Mutating a minibinder against the small subunit of a bacterial dehydratase

A tryptophan near the end of the target chain marked the site, a largely hydrophobic, helical surface with an arginine and an aspartate along one side. The target was the small subunit of bacterial 3-isopropylmalate/(R)-2-methylmalate dehydratase, and the binder was a 75-residue miniprotein. All structures here were computed, so every effect on binding is a prediction and not a measurement.

Target sequence: MKLQGKSWKFGNGLGATDLVSSDYDKLGMTHDWDGCAQHLLEKVDPGFLGKMRRGDILIAGTRLGAGHAHYYMTAIMGCKHAGISGILCESVNTLFQRAAIDAGYPVWPLPGISDFVRDGDELEIDLATGMATNKTTGEIKQFTPIPELIRDILNAGNSLNWALTLAV

Starting binder: MSEKNEIKLKIAKGYLKVLNEKDELFDILAFALENMFEKYGFDIDKDELKESKKDEEKYKEFLKKVLRKIIKELE

Co-folded model of the target and the binder:
Amino acid sequence: MKLQGKSWKFGNGLGATDLVSSDYDKLGMTHDWDGCAQHLLEKVDPGFLGKMRRGDILIAGTRLGAGHAHYYMTAIMGCKHAGISGILCESVNTLFQRAAIDAGYPVWPLPGISDFVRDGDELEIDLATGMATNKTTGEIKQFTPIPELIRDILNAGNSLNWALTLAV
Amino acid sequence: MSEKNEIKLKIAKGYLKVLNEKDELFDILAFALENMFEKYGFDIDKDELKESKKDEEKYKEFLKKVLRKIIKELE
Repeated sequence: MKLQGKSWKFGNGLGATDLVSSDYDKLGMTHDWDGCAQHLLEKVDPGFLGKMRRGDILIAGTRLGAGHAHYYMTAIMGCKHAGISGILCESVNTLFQRAAIDAGYPVWPLPGISDFVRDGDELEIDLATGMATNKTTGEIKQFTPIPELIRDILNAGNSLNWALTLAV
Repeated sequence: MSEKNEIKLKIAKGYLKVLNEKDELFDILAFALENMFEKYGFDIDKDELKESKKDEEKYKEFLKKVLRKIIKELE
């Protein structure tokens, strides 16, 4: 499983409500994921949707998903449906991470990722091997591979779909 | 059998297999499983659930017990 796209770099403490404001939780609660996606980073980086491309990657610092949020799905599914291929970070709030994985969305800590890319760099990373290439600088770095169980859930699209494949 | 019950049976069989075969990443699996309990209306004793969470091994065995019960009832 490979992620490949432009890296959009953010700092420490990027919360779920920074990704998609809780003002849009009604959209999340009615599963209007495309509606959630239309507000991606609206307050933190206005115009982001106009400059991103499908497959692009968010790079965060420490404490991704920090703060209290009852409806992580607004942010998670907003990122997913906007076409952000995943979020890599220095560290992540465990409840936010679990909710993302449950939804089949790659949110994973790779310590050192912030120093490996600059904002706007083209990143390629194989989550199965942990091998990353900064295609802009030509640098290559080995990160810890994401566990096979997690990759199986992500490849199934969400944990429900994954569970149903096990019963067959 | 209802469509909802068919889904519950599939969930129960799939998760029981994984919980028996794998010990890693239990916290992620348990989180996902409890969400499915809510979504598909699994009949869960909430007091027993809460008590089981005081010890990871008891929590794991409680989840397996729920899954085995559903399989037995619906198969």

In the starting model, K10, I11, Y15 and V18 of the binder's first helix lay along the target helix carrying L160, W162, A163, L164 and L166. Binder L25, in the following loop, met target P147, L149 and I150. On the binder's second helix, D27 formed a salt bridge with target R98, F31 rested against R98, A99 and D102, and N35 hydrogen-bonded to D102. Binder I28, L29, M36 and Y40 added hydrophobic contacts. Each candidate was made from the working design, meaning the best so far, and compared with it.

Candidate 1. For I11V, the predicted affinity was improved. In the binder's first helix, isoleucine had rested against target L160, while valine, one carbon smaller, only grazed L160 and L164. The lighter contact did not explain the gain, although a smaller hydrophobic side chain may have let the helices settle together more comfortably. I11V entered the working design.

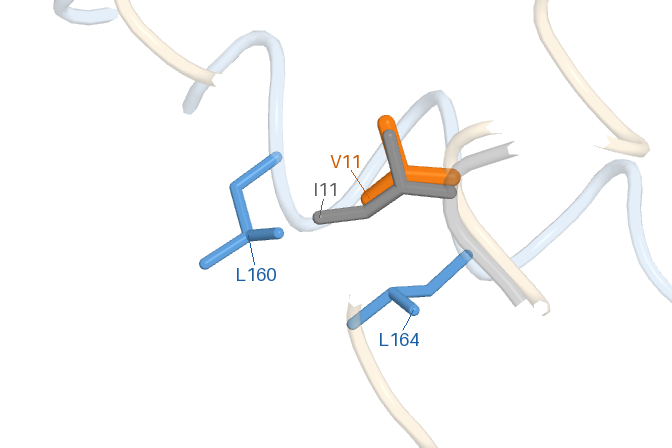
The I11V mutation beside target L160 and L164, with the old side chain in gray, the new one in orange and target residues in blue. Dashes in these pictures mark polar contacts in a single prediction; some don't hold up in repeat predictions, and the text doesn't count them.

Candidate 2. The Y15F variant was predicted to bind less tightly than the working design. Both rings, projecting from the first helix, lay against target W162 and A163. The mutation removed only a hydroxyl, and the unchanged contacts offered no clear reason for the decline. The working design kept Y15.

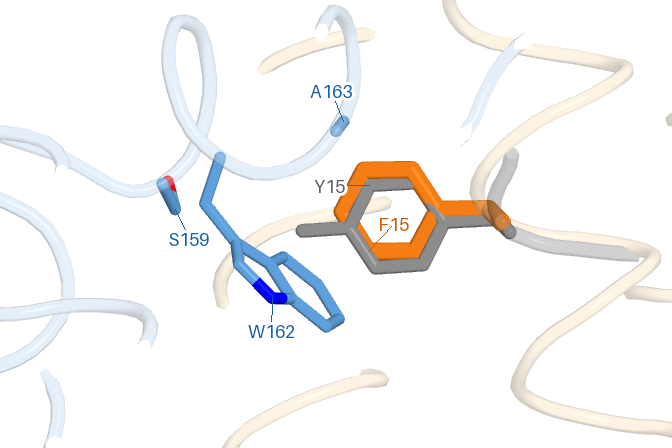
Y15F shown with target S159, W162 and A163.

Candidate 3. With I7Y, modelled recognition of the target deteriorated sharply. Early in the first helix, isoleucine had just reached target L160, and the larger tyrosine settled against L164 instead. Binder Y15 also gained a hydrogen bond to target S159, and binder K39 gained contact with L160. These additions did not account for the loss, a reminder that more contacts need not mean a better design. The mutation was set aside.

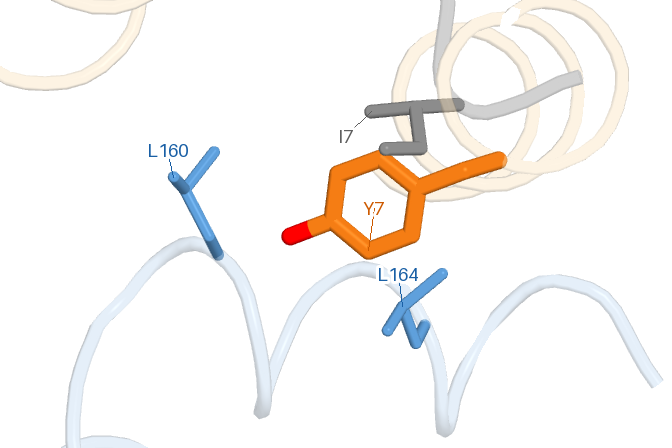
I7Y shown with target L160 and L164.

Candidate 4. The K10Q mutant looked like a large step backward in predicted binding. The first-helix lysine had lain across target L164 and A167, as the long hydrocarbon stem of lysine allows. The shorter, neutral glutamine kept only A167, and binder M36 lost its contact with target L160. Thinner coverage of the two leucines may have been the cost in this design. K10 stayed.

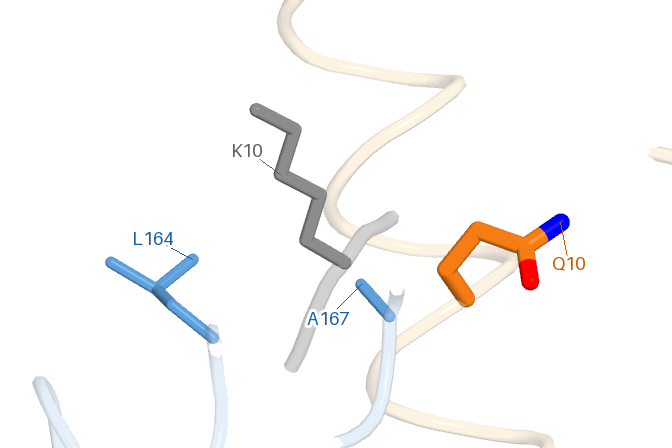
K10Q shown with target L164 and A167.

Candidate 5. V11T pushed predicted binding steeply downward. Valine had sat lightly against target L160 and L164, but the threonine candidate could not be placed reliably, so its contacts were unknown. Threonine has nearly the shape of valine, with a hydroxyl replacing one methyl. Since isoleucine and valine had both been accommodated, the likely problem was a polar group facing two leucines. V11 was retained.

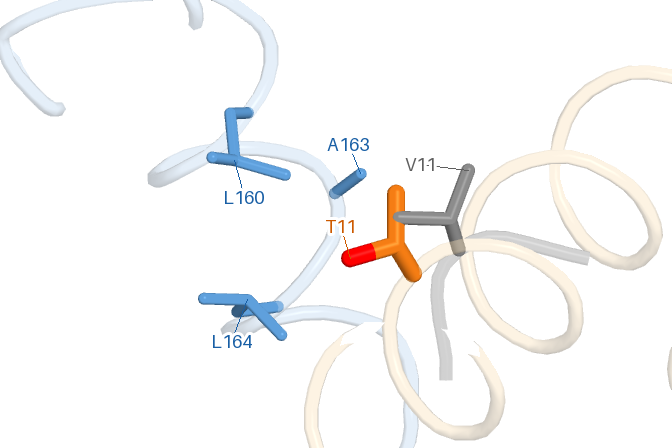
V11T shown with target L160, A163 and L164.

Candidate 6. For L25F, computed affinity was improved. In the binder's loop, phenylalanine met the same target residues as leucine had: P147, L149 and I150. Its broad ring probably covered this nonpolar patch more fully, enough to outweigh the loss of the contact between binder I28 and target I150. L25F was carried forward alongside I11V.

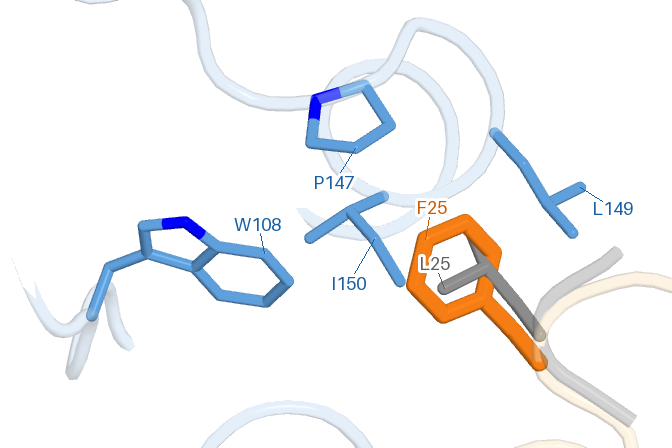
L25F shown with target W108, P147, L149 and I150.

Candidate 7. The A32V variant was expected to bind far less tightly than the working design. Alanine in the second helix had only brushed target D102 and S159, whereas valine pressed against both. Meanwhile binder K10 lost target L164, and binder I28 lost target I101. The extra methyl groups plausibly crowded two polar residues and shifted the binder away from contacts on either side. A32 was kept.

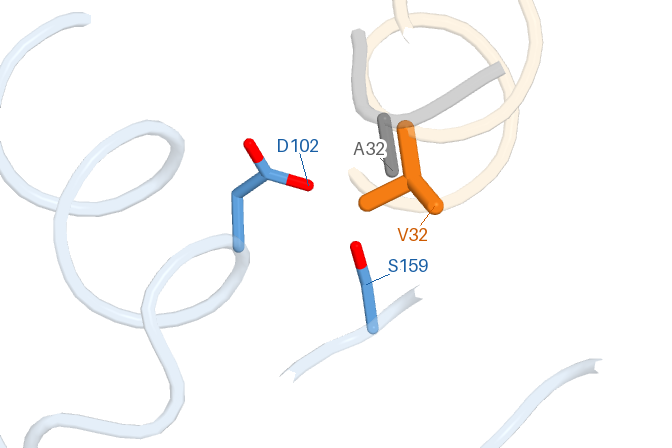
A32V shown with target D102 and S159.

Candidate 8. With M36F, predicted recognition improved. By this stage the second-helix methionine had no consistent contact with the target. Phenylalanine lay against target L160, and binder V11 gained firmer contact with that leucine too. A flat ring with fewer rotatable bonds than methionine may have offered L160 a steadier surface. M36F joined the working design.

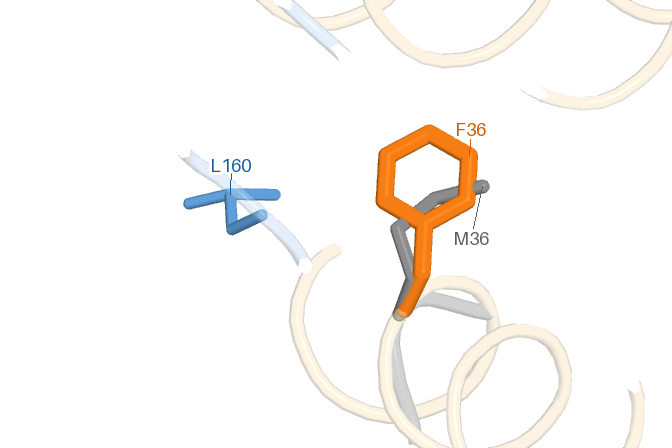
M36F shown with target L160.

Candidate 9. In the models, the F25P mutant looked like a major setback. Proline kept the loop's contacts with target L149 and I150 but no longer reached P147, and binder F36 lost target L160. Proline is much smaller than phenylalanine and restricts the backbone, so it may have both uncovered part of the patch and changed the approach of the second helix. F25 remained.

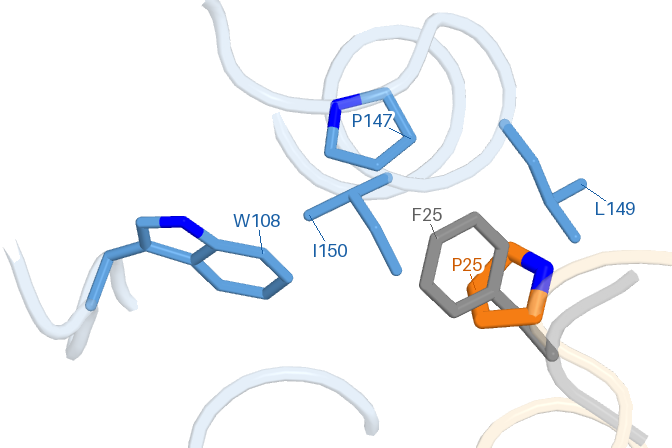
F25P shown with target W108, P147, L149 and I150.

Candidate 10. V18N drove computed binding far downward. Asparagine, like valine, touched target W162 from the first helix, but binder V11 lost target A163 and binder F36 lost L160. An amide is costly to bury without hydrogen-bond partners, and it probably suited the tryptophan surface less well than valine's methyl groups did. The working design kept V18.

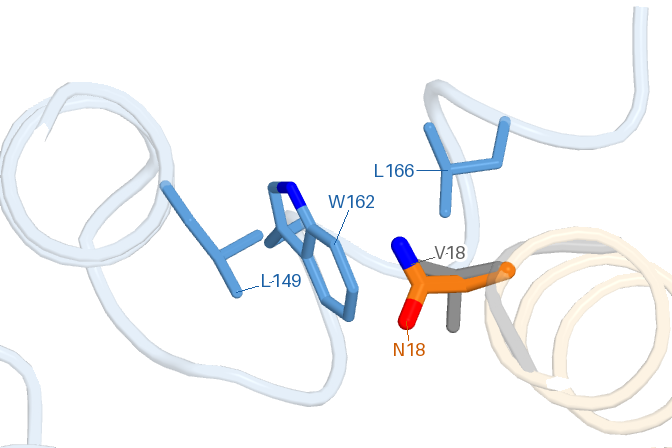
V18N shown with target L149, W162 and L166.

Candidate 11. For I7Y and Y15F together, predicted affinity was improved. Y7 lay against target L164, which isoleucine had only skimmed. The ring at position 15 kept target A163 but exchanged W162 for L160. Binder K17 gained target L166, while binder V11 lost L160 and A163. The first helix seemed to have found a different fit, with an aromatic ring against each of two target leucines.

Each mutation had fared worse alone, but that was before L25F and M36F were present. The gain could therefore have come from the pairing, the changed background or both, and neither mutation could take the credit. Both were carried forward.

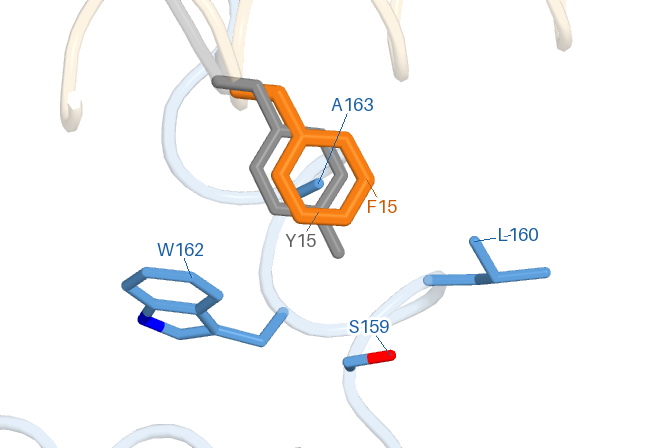
Y15F, one of the two mutations in this candidate, shown with target S159, L160, W162 and A163.

Candidate 12. The variant with F25G and I28V was predicted to bind much less tightly than the working design. Where phenylalanine had covered target P147, L149 and I150, glycine made only a glancing contact with L149. V28, in the second helix, kept target I101 and added I150, while binder K17 lost target L166. Removing the loop's large side chain was a plausible cause, consistent with the proline result, but the two mutations were not separated. Neither was kept.

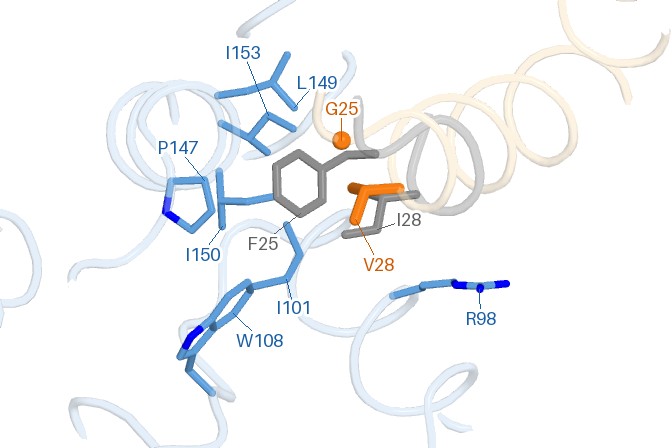
F25G and I28V shown with target R98, I101, W108, P147, L149, I150 and I153.

Candidate 13. With F36I, modelled recognition deteriorated severely. Isoleucine still touched target L160, but the surrounding interface rearranged. Binder F15 moved from L160 to W162, binder K10 lost L164, and binder K17 lost L166. New contacts from binder F25 to target W108 and from binder L29 to target L149 did not compensate. With both methionine and isoleucine faring worse than phenylalanine, the position appeared to favor the shape of a ring over hydrophobicity alone. F36 stayed.

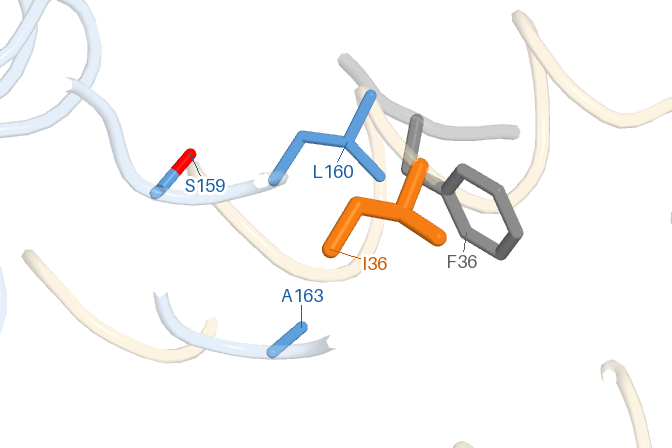
F36I shown with target S159, L160 and A163.

Candidate 14. The mutant combining K10Q and K39Q looked like a wash in predicted binding. Q10 kept target A167 but lost L164, and binder K17 lost target L166. In the second helix, position 39 only grazed target L160 as either lysine or glutamine. Neither lysine had formed a salt bridge with the target, which may explain why removing both charges mattered little here. The working design was unchanged.

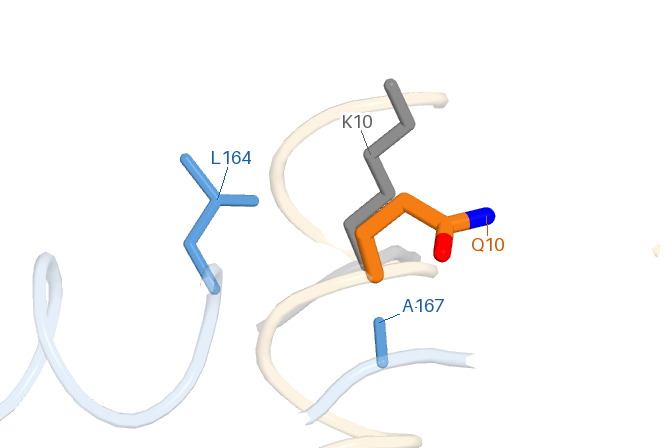
K10Q, one of the two mutations in this candidate, shown with target L164 and A167.

Candidate 15. K10Q alone left predicted binding about where it was. This time glutamine reached both target L164 and A167, as lysine had, although binder K17 again lost target L166. The result suggested that K39Q had contributed little to the previous candidate. It also contrasted with the large loss from K10Q in candidate 4, perhaps because binder Y7 now covered L164 and made the lysine less important. With no gain, the mutation was not adopted.

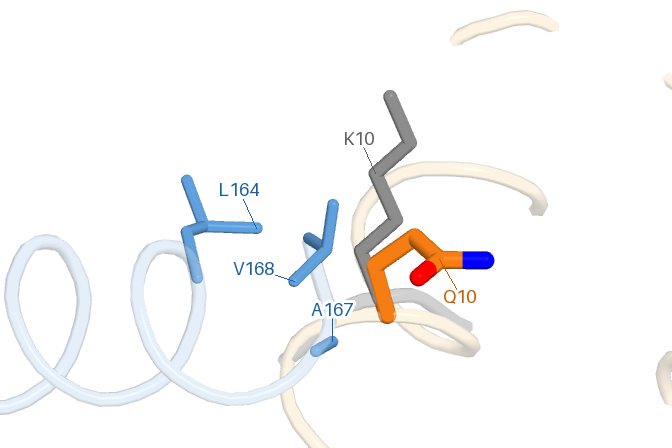
K10Q shown with target L164, A167 and V168.

The best design overall was candidate 11, carrying I7Y, I11V, Y15F, L25F and M36F. It was predicted to bind far better than the starting design, and its interface was modelled with confidence.

Final binder: MSEKNEYKLKVAKGFLKVLNEKDEFFDILAFALENFFEKYGFDIDKDELKESKKDEEKYKEFLKKVLRKIIKELE

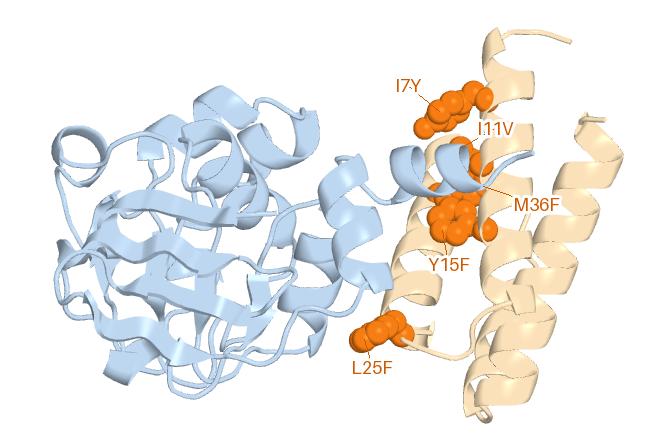
The whole final complex, with the target in pale blue, the binder in pale orange and the side chains that differ from the start as orange spheres.

Against this target, the predictions favored hydrophobic coverage with carefully matched sizes. Phenylalanine was preferred at binder position 25, over target P147, L149 and I150, and at position 36, against target L160. The first helix did best with a small nonpolar valine at 11 near target L164 and a nonpolar valine at 18 against W162 and L166. Y7 against target L164 and F15 against L160 and A163 were favored only as a pair in the later background, where position 10 accepted either lysine or glutamine. Binder L29 covered target W162, and I28 covered I101. At the polar side of the site, the final design retained the salt bridge from binder D27 to target R98, the hydrogen bond from binder N35 to target D102, and binder F31 across R98, A99 and D102, though these three binder positions were never varied.

The predictions argued against polar side chains at binder positions 11 and 18, a small residue at 25, isoleucine at 36, and added bulk at 32, where alanine left room for target D102 and S159. They also favored revisiting rejected mutations once the surrounding interface had changed.